# Side-chain requirements of a nanobody against an archaeal VapC9 protein

The nanobody studied here covers a surface formed by two stretches of an archaeal VapC9 PIN-like domain-containing protein. One runs from a helix into a loop, presenting a phenylalanine, charged side chains and accessible backbone groups. The other is mostly helical and displays a tryptophan among polar and aliphatic neighbours.

Target sequence: MNVVLDANALMMPFEYRLNLDLEIKRVLGNVNILVPSCILGELERLSRKRWEAKAALQLAKKYEMIEVEKLGDNGVLEAAKKLNAYVVTNDRAFARILKKEGIKVISMKQNHLVIEND

Starting nanobody: QVQLQESGGGLVQAGGSLRLSCAASGTTISNLNAGWYRQAPGKEREFVATIFYRDFTVYADSVKGRFTISRDNAKNTVYLQMNSLKPEDTAVYYCAVQYPSRRGEFYWGQGTQVTVSS

Folding the sequences together gives this model.
Amino acid sequence: MNVVLDANALMMPFEYRLNLDLEIKRVLGNVNILVPSCILGELERLSRKRWEAKAALQLAKKYEMIEVEKLGDNGVLEAAKKLNAYVVTNDRAFARILKKEGIKVISMKQNHLVIEND
Amino acid sequence: QVQLQESGGGLVQAGGSLRLSCAASGTTISNLNAGWYRQAPGKEREFVATIFYRDFTVYADSVKGRFTISRDNAKNTVYLQMNSLKPEDTAVYYCAVQYPSRRGEFYWGQGTQVTVSS
Repeated sequence: MNVVLDANALMMPFEYRLNLDLEIKRVLGNVNILVPSCILGELERLSRKRWEAKAALQLAKKYEMIEVEKLGDNGVLEAAKKLNAYVVTNDRAFARILKKEGIKVISMKQNHLVIEND
Repeated sequence: QVQLQESGGGLVQAGGSLRLSCAASGTTISNLNAGWYRQAPGKEREFVATIFYRDFTVYADSVKGRFTISRDNAKNTVYLQMNSLKPEDTAVYYCAVQYPSRRGEFYWGQGTQVTVSS
């Protein structure tokens, strides 16, 4: 079972004081956690202004990278399809797109991760 | 209201050490992201170090291995231990704190001068 993180998910530990690994394990058990290649570039750009993005870049080294050709949300969607993975995101518009594509979504509520229903 | 008081600056010879302190009042430091910036004459303020939830730390490349950020929650204080100081470390050092979820909103101290003689 695989989980894909976007940039906002990698920043959650530093914006919301959430333990990302423990929360993913709590909702899904033992899974492979992956970061799409496009996300590192996005975090580098954000890190010029935001402390959370600087930390998220450093955290991302902990996880396996998956190479994708597309950028941004489309890159995350590409990774999720390749891996048949859950996606962690708080972006409501992106979550709706993922659900239309049959991809399962995990979001944050009250500093905890929850699996979203369809 | 958040108030930050830096101390520990001064004149030191190259190769020496200093410890800066930042005492916070009007807030609890354990609930914040905290960091140090510095500004040399004629230069823009630059990032030095941050400390996040569960003591996750990030450093500027120019100070890695020489500087250590830490905090003592019981004293409500953030520290910057500066070792192997170089003349290019000469600057006014500012303590900064940010509430999580308040992107780009910082509270700043008044600064403390560090001068490293060659």

All structures and outcomes come from computational prediction and assessment of the interface, not from measurement. Residues are numbered sequentially along each chain, without an antibody numbering scheme. Each variant is built on and compared with the baseline, the best design so far.

## N33Y/Y53N

In the starting nanobody, Asn33 of CDR1 hydrogen-bonds to the backbone of target Phe14 and touches target Trp51, while Tyr53 of CDR2 rests against target Arg17. Exchanging their side chains is predicted to be severely damaging. No reliable binding pose emerges. Tyrosine may be too bulky at position 33, although either mutation could be responsible.

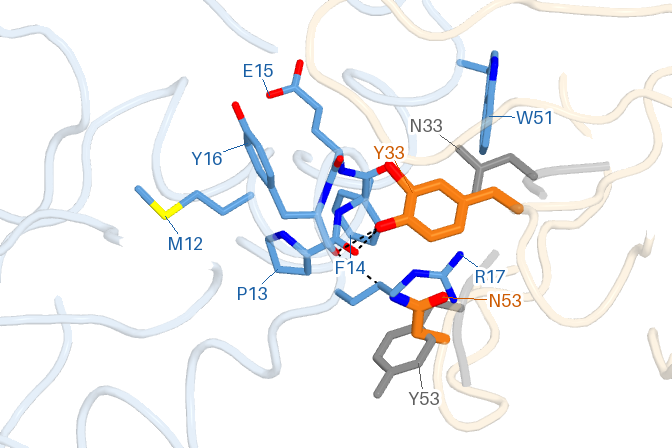
N33Y/Y53N near target Phe14, Arg17 and Trp51, with old side chains in gray, new ones in orange and target residues in blue. Each close-up shows one of several predicted models, with close polar atoms joined by dashes; the text follows the consensus of the predictions, so the two can differ.

## A34L/Q98E

This variant enlarges binder Ala34, which grazes target Trp51, and puts an acid in place of CDR3 Gln98, which lies against the same ring. The predicted effect is strongly damaging, and the complex cannot be modelled with confidence. Glutamate might repel the nearby target Glu52, or leucine might disturb the nanobody's own packing.

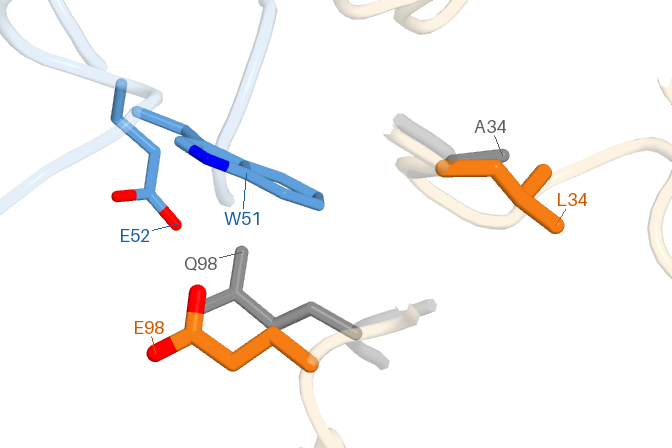
A34L/Q98E laid onto the earlier design's pose, beside target Trp51 and Glu52.

## P100L/R103Q

In CDR3, Pro100 contacts target Arg17, and Arg103 forms a salt bridge with target Glu15 while lying against the like-charged target Arg50. Substituting leucine and glutamine, respectively, is predicted to be damaging. Leu100 still reaches Arg17, but Gln103 finds no lasting partner, and binder Phe56 and Ala96 lose touch with target Leu59 and Trp51. The missing salt bridge is a plausible cause.

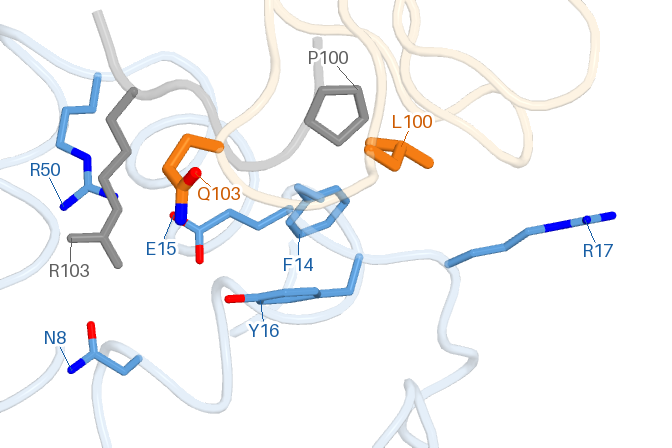
P100L/R103Q with target Glu15, Arg17 and Arg50.

## Y53W

Binder Tyr53, which leans on target Arg17, becomes tryptophan. The mutation is predicted to be advantageous and enters the baseline. Trp53 keeps that contact, extends to target Leu18 and Asn19, and hydrogen-bonds to the backbone of target Pro13. The indole probably helps by covering more of the loop while offering its NH as a donor.

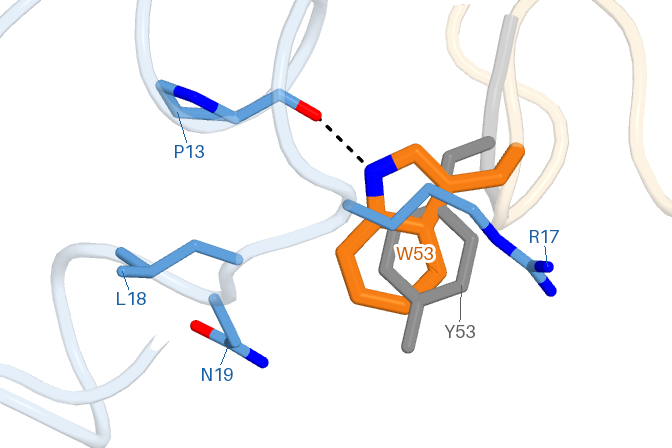
Y53W with target Pro13, Arg17, Leu18 and Asn19.

## N31L

Leucine replaces Asn31 of CDR1, a hydrogen-bond partner of target Arg17. In the prediction this change is damaging. Leu31 touches the arginine but has no side-chain acceptor for it, and a hydrogen bond between binder Gln98 and target Glu52 also disappears. On this baseline, nonpolar contact apparently fails to repay those losses.

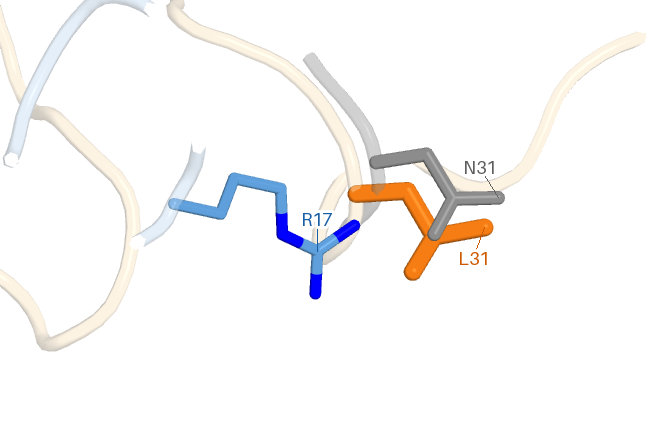
N31L beside target Arg17.

## V58T/F106H

Binder Val58, against target Lys54 and Ala55, becomes threonine, and binder Phe106, against target Trp51, becomes histidine. Together they are predicted to be damaging. Both new residues keep the same partners, so the contacts do not explain the result, though partly burying more polar groups may carry a cost.

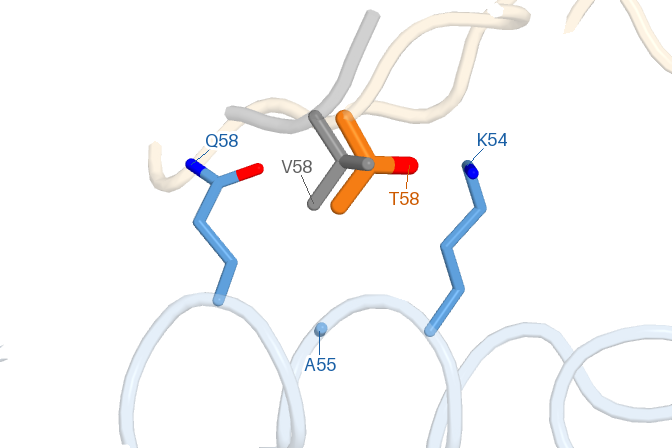
V58T with target Lys54, Ala55 and Gln58.

## P100L/F106L

Leucines replace two CDR3 residues: Pro100, now touching target Glu15 and Arg17, and Phe106, adjoining target Trp51. The pair is predicted to be advantageous, and both join Trp53 in the baseline. Leu100 retains Glu15, Leu106 retains Trp51, and the backbone of binder Ser30 gains a hydrogen bond to Arg17. Neither mutation can be credited alone, but position 106 evidently needs no aromatic ring, and R103Q becomes the likelier culprit in P100L/R103Q.

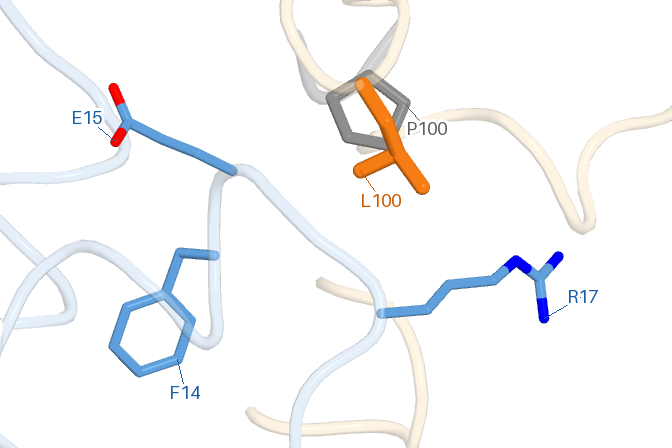
P100L with target Phe14, Glu15 and Arg17.

## F56L/A96T

Phe56 of CDR2 spans target Phe14, Ala55, Gln58 and Leu59, while binder Ala96 abuts target Trp51. Changing them to leucine and threonine is predicted to be highly damaging. The nanobody's placement becomes uncertain. Leucine may underfill the patch beneath the phenyl ring, and branched threonine may crowd the tryptophan.

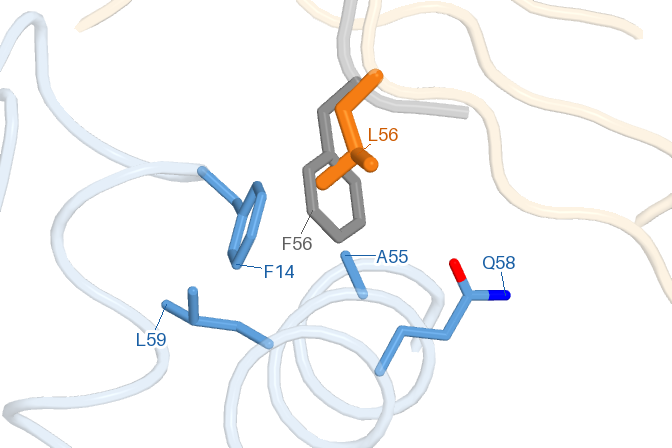
F56L with target Phe14, Ala55, Gln58 and Leu59.

## A96I/R103Q

Here binder Ala96, beside target Trp51, becomes isoleucine, and binder Arg103, paired with target Glu15, becomes glutamine. A strongly damaging effect is predicted. Ile96 still touches Trp51, but the indole trades its hydrogen bond with binder Tyr37 for one with binder Gln98. Glu15 loses both the salt bridge and a hydrogen bond from binder Ser101 to its backbone. Crowding at the tryptophan and a loosened CDR3 may both contribute.

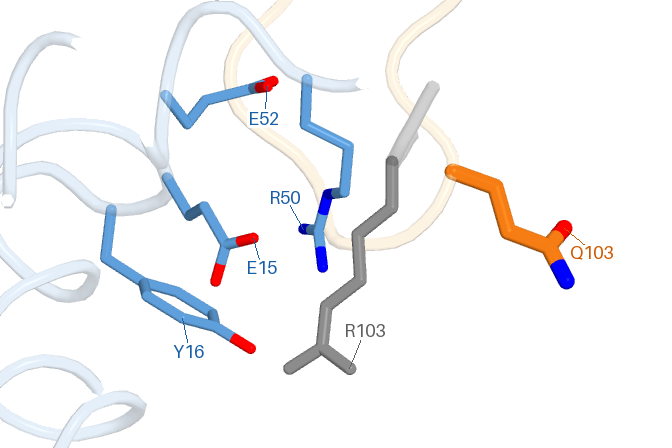
R103Q with target Glu15, Tyr16, Arg50 and Glu52.

## G35N

Binder Gly35, in only glancing contact with target Trp51, becomes asparagine. This single mutation is predicted to be severely damaging, leaving no dependable model of the complex. The absence of a side chain here probably provides room for the target's indole.

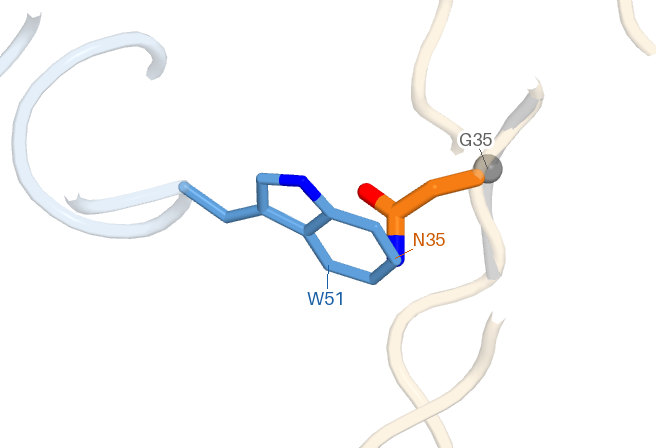
G35N superimposed on the earlier design's pose, next to target Trp51.

## F52L/T57F

In CDR2, Phe52 contacts target Phe14, Trp51 and Ala55, and the backbone of Thr57 hydrogen-bonds to target Gln58. Their replacement by leucine and phenylalanine is predicted to be very damaging. All these contacts persist, and binder Phe47 and Leu100 even gain partners, so the cause is unclear. Leucine may fit between the target's rings less closely than a flat phenyl group does.

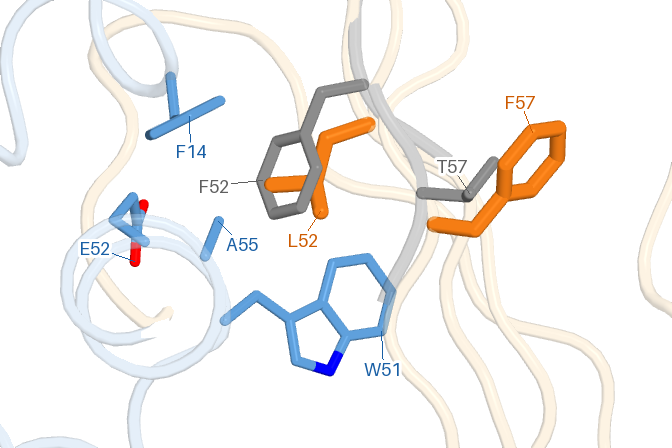
F52L/T57F with target Phe14, Trp51, Glu52 and Ala55.

## T50Y/Q98V

Binder Thr50 and Gln98 both flank target Trp51, and Gln98 also hydrogen-bonds to target Glu52. With tyrosine and valine in their places, the predicted outcome is severely damaging. No trustworthy pose is obtained. Tyrosine could intrude on the tryptophan's space, and valine cannot supply the side-chain bond to Glu52.

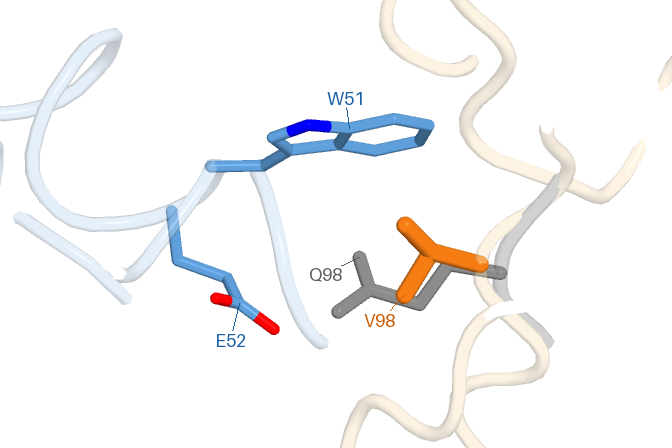
Q98V laid onto the earlier design's pose, with target Trp51 and Glu52.

## R54N

Arg54 of CDR2, which only brushes target Asn19, becomes asparagine. Predicted to be advantageous, the mutation is carried forward. Asn54 itself has only marginal contact with target Pro13 and Phe14. Elsewhere, binder Phe47, Phe52 and Leu100 gain contacts with target Trp51, Glu52 and Arg17, respectively, while binder Ser30, Trp53 and Phe56 lose those with target Arg17, Leu18 and Leu59. The benefit may be indirect, arising from a resettled interface or from less positive charge near Arg17.

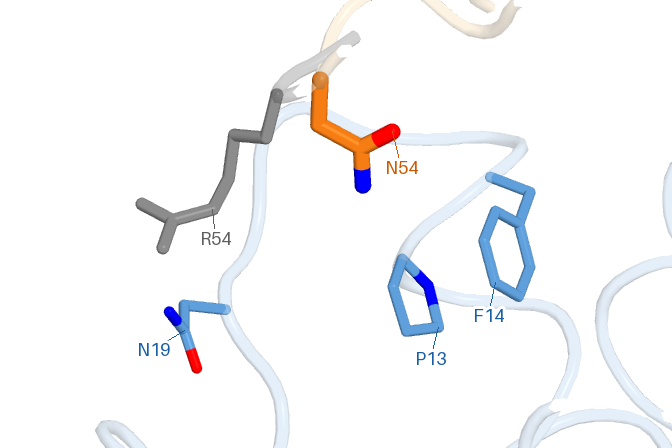
R54N with target Pro13, Phe14 and Asn19.

## F56R

Arginine replaces binder Phe56, which now covers target Phe14, Ala55 and Gln58. The substitution is predicted to be strongly damaging. Arg56 gives up that packing and approaches the like-charged target Lys62, and binder Gln98 loses its bond to target Glu52. New salt bridges from binder Glu44 and Asp61 to target Lys49 and Lys54 do not compensate, suggesting that hydrophobic cover at this patch matters more.

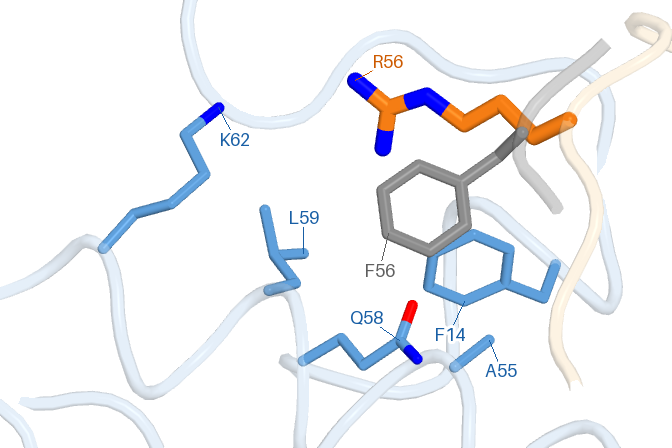
F56R with target Phe14, Ala55, Gln58, Leu59 and Lys62.

## N33Y/F56V

Binder Asn33, bonded to the backbone of target Phe14, becomes tyrosine, while binder Phe56, lying against that same residue, becomes valine. The combination is predicted to be highly damaging and yields no well-defined binding mode. This agrees with earlier variants at both positions, although crowding at 33 cannot be separated from lost coverage at 56.

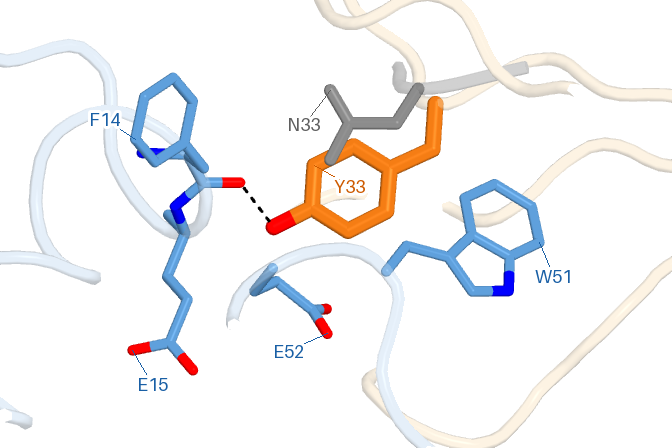
N33Y with target Phe14, Glu15, Trp51 and Glu52.

## N31L/W53Y

Binder Asn31, hydrogen-bonded to target Arg17, becomes leucine. Binder Trp53, which bonds to the backbone of target Pro13 and Tyr16 and rests against Tyr16 and Arg17, returns to tyrosine. The variant is predicted to be advantageous and becomes the baseline.

Leu31 scarcely reaches Arg17, but Tyr53 hydrogen-bonds to the backbone of target Pro13, Tyr16 and Leu18 and nestles against Pro13, Phe14, Tyr16 and Arg17. Binder Asn54 gains a bond to the Pro13 backbone, and binder Arg103 regains its salt bridge with target Glu15. Earlier, the single mutations favored Asn31 and Trp53, so context appears to matter. Perhaps the neighbouring Asn54 now lets tyrosine settle into the target loop, but no variant isolates this effect.

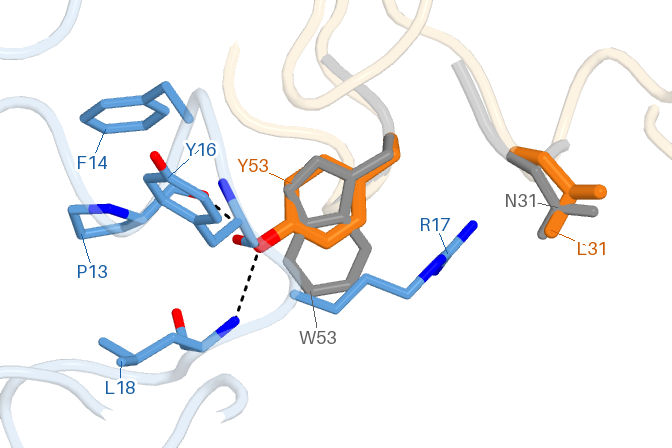
N31L/W53Y with target Pro13, Phe14, Tyr16, Arg17 and Leu18.

## V58W/L100Q

Tryptophan replaces binder Val58, against target Lys54 and Ala55, and glutamine replaces binder Leu100, against target Arg17. These mutations are predicted to be severely damaging. The nanobody can no longer be positioned reliably, possibly because an indole is too large for the space beside the target helix, though Gln100 may share the responsibility.

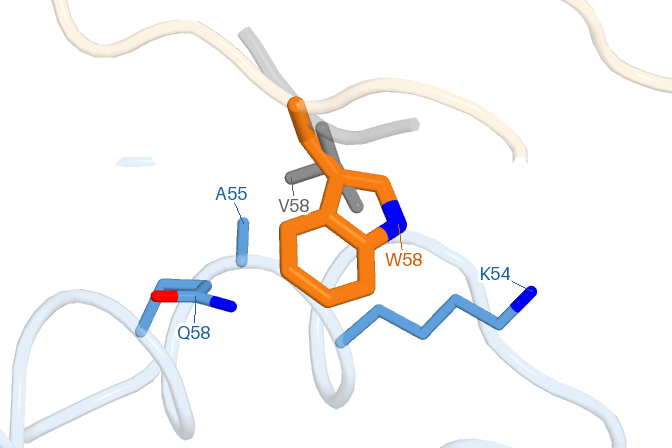
V58W with target Lys54, Ala55 and Gln58.

## The resulting design and the preferences of the target

The best design overall carries N31L/R54N/P100L/F106L, with the original tyrosine restored at position 53. Relative to the start, this combination is predicted to be strongly advantageous, and its interface is modelled with confidence.

Final nanobody: QVQLQESGGGLVQAGGSLRLSCAASGTTISLLNAGWYRQAPGKEREFVATIFYNDFTVYADSVKGRFTISRDNAKNTVYLQMNSLKPEDTAVYYCAVQYLSRRGELYWGQGTQVTVSS

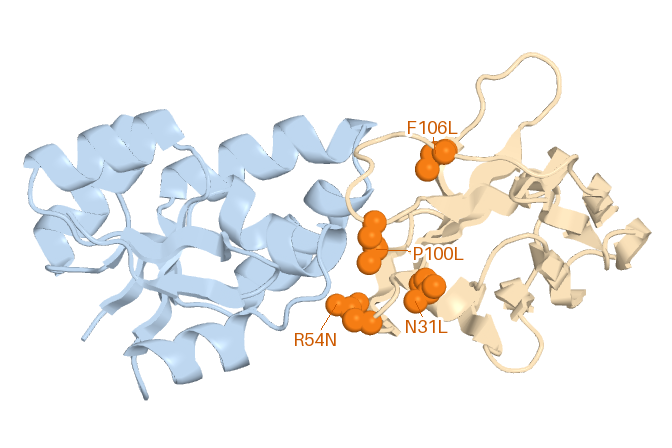
The whole final complex, with the target in pale blue, the binder in pale orange and the side chains that differ from the start as orange spheres.

The predictions favor a binder that encloses target Trp51 without crowding it. Binder Tyr37 and Thr50 hydrogen-bond to this residue, while Asn33, Phe47, Phe52, Ala96, Gln98 and Leu106 surround it. Glycine is preferred at binder position 35. Every variant enlarging 33, 50 or 96 also fares much worse, although each carries a second mutation. Over the adjacent target Phe14 and Ala55, the favored binder residues are aromatic at 52 and 56, and compact and nonpolar at 58.

Along the target stretch from Pro13 to Leu18, the predictions favor hydrogen bonds to the backbone from binder Asn33, Tyr53, Asn54 and Ser101, together with a salt bridge from Arg103 to target Glu15. Binder positions 31, 53, 54, 100 and 106 accept change, but are best judged in combination. The changes to avoid, by these predictions, are added bulk around the target tryptophan, a smaller or positively charged residue at binder position 56, and loss of the positive charge at 103.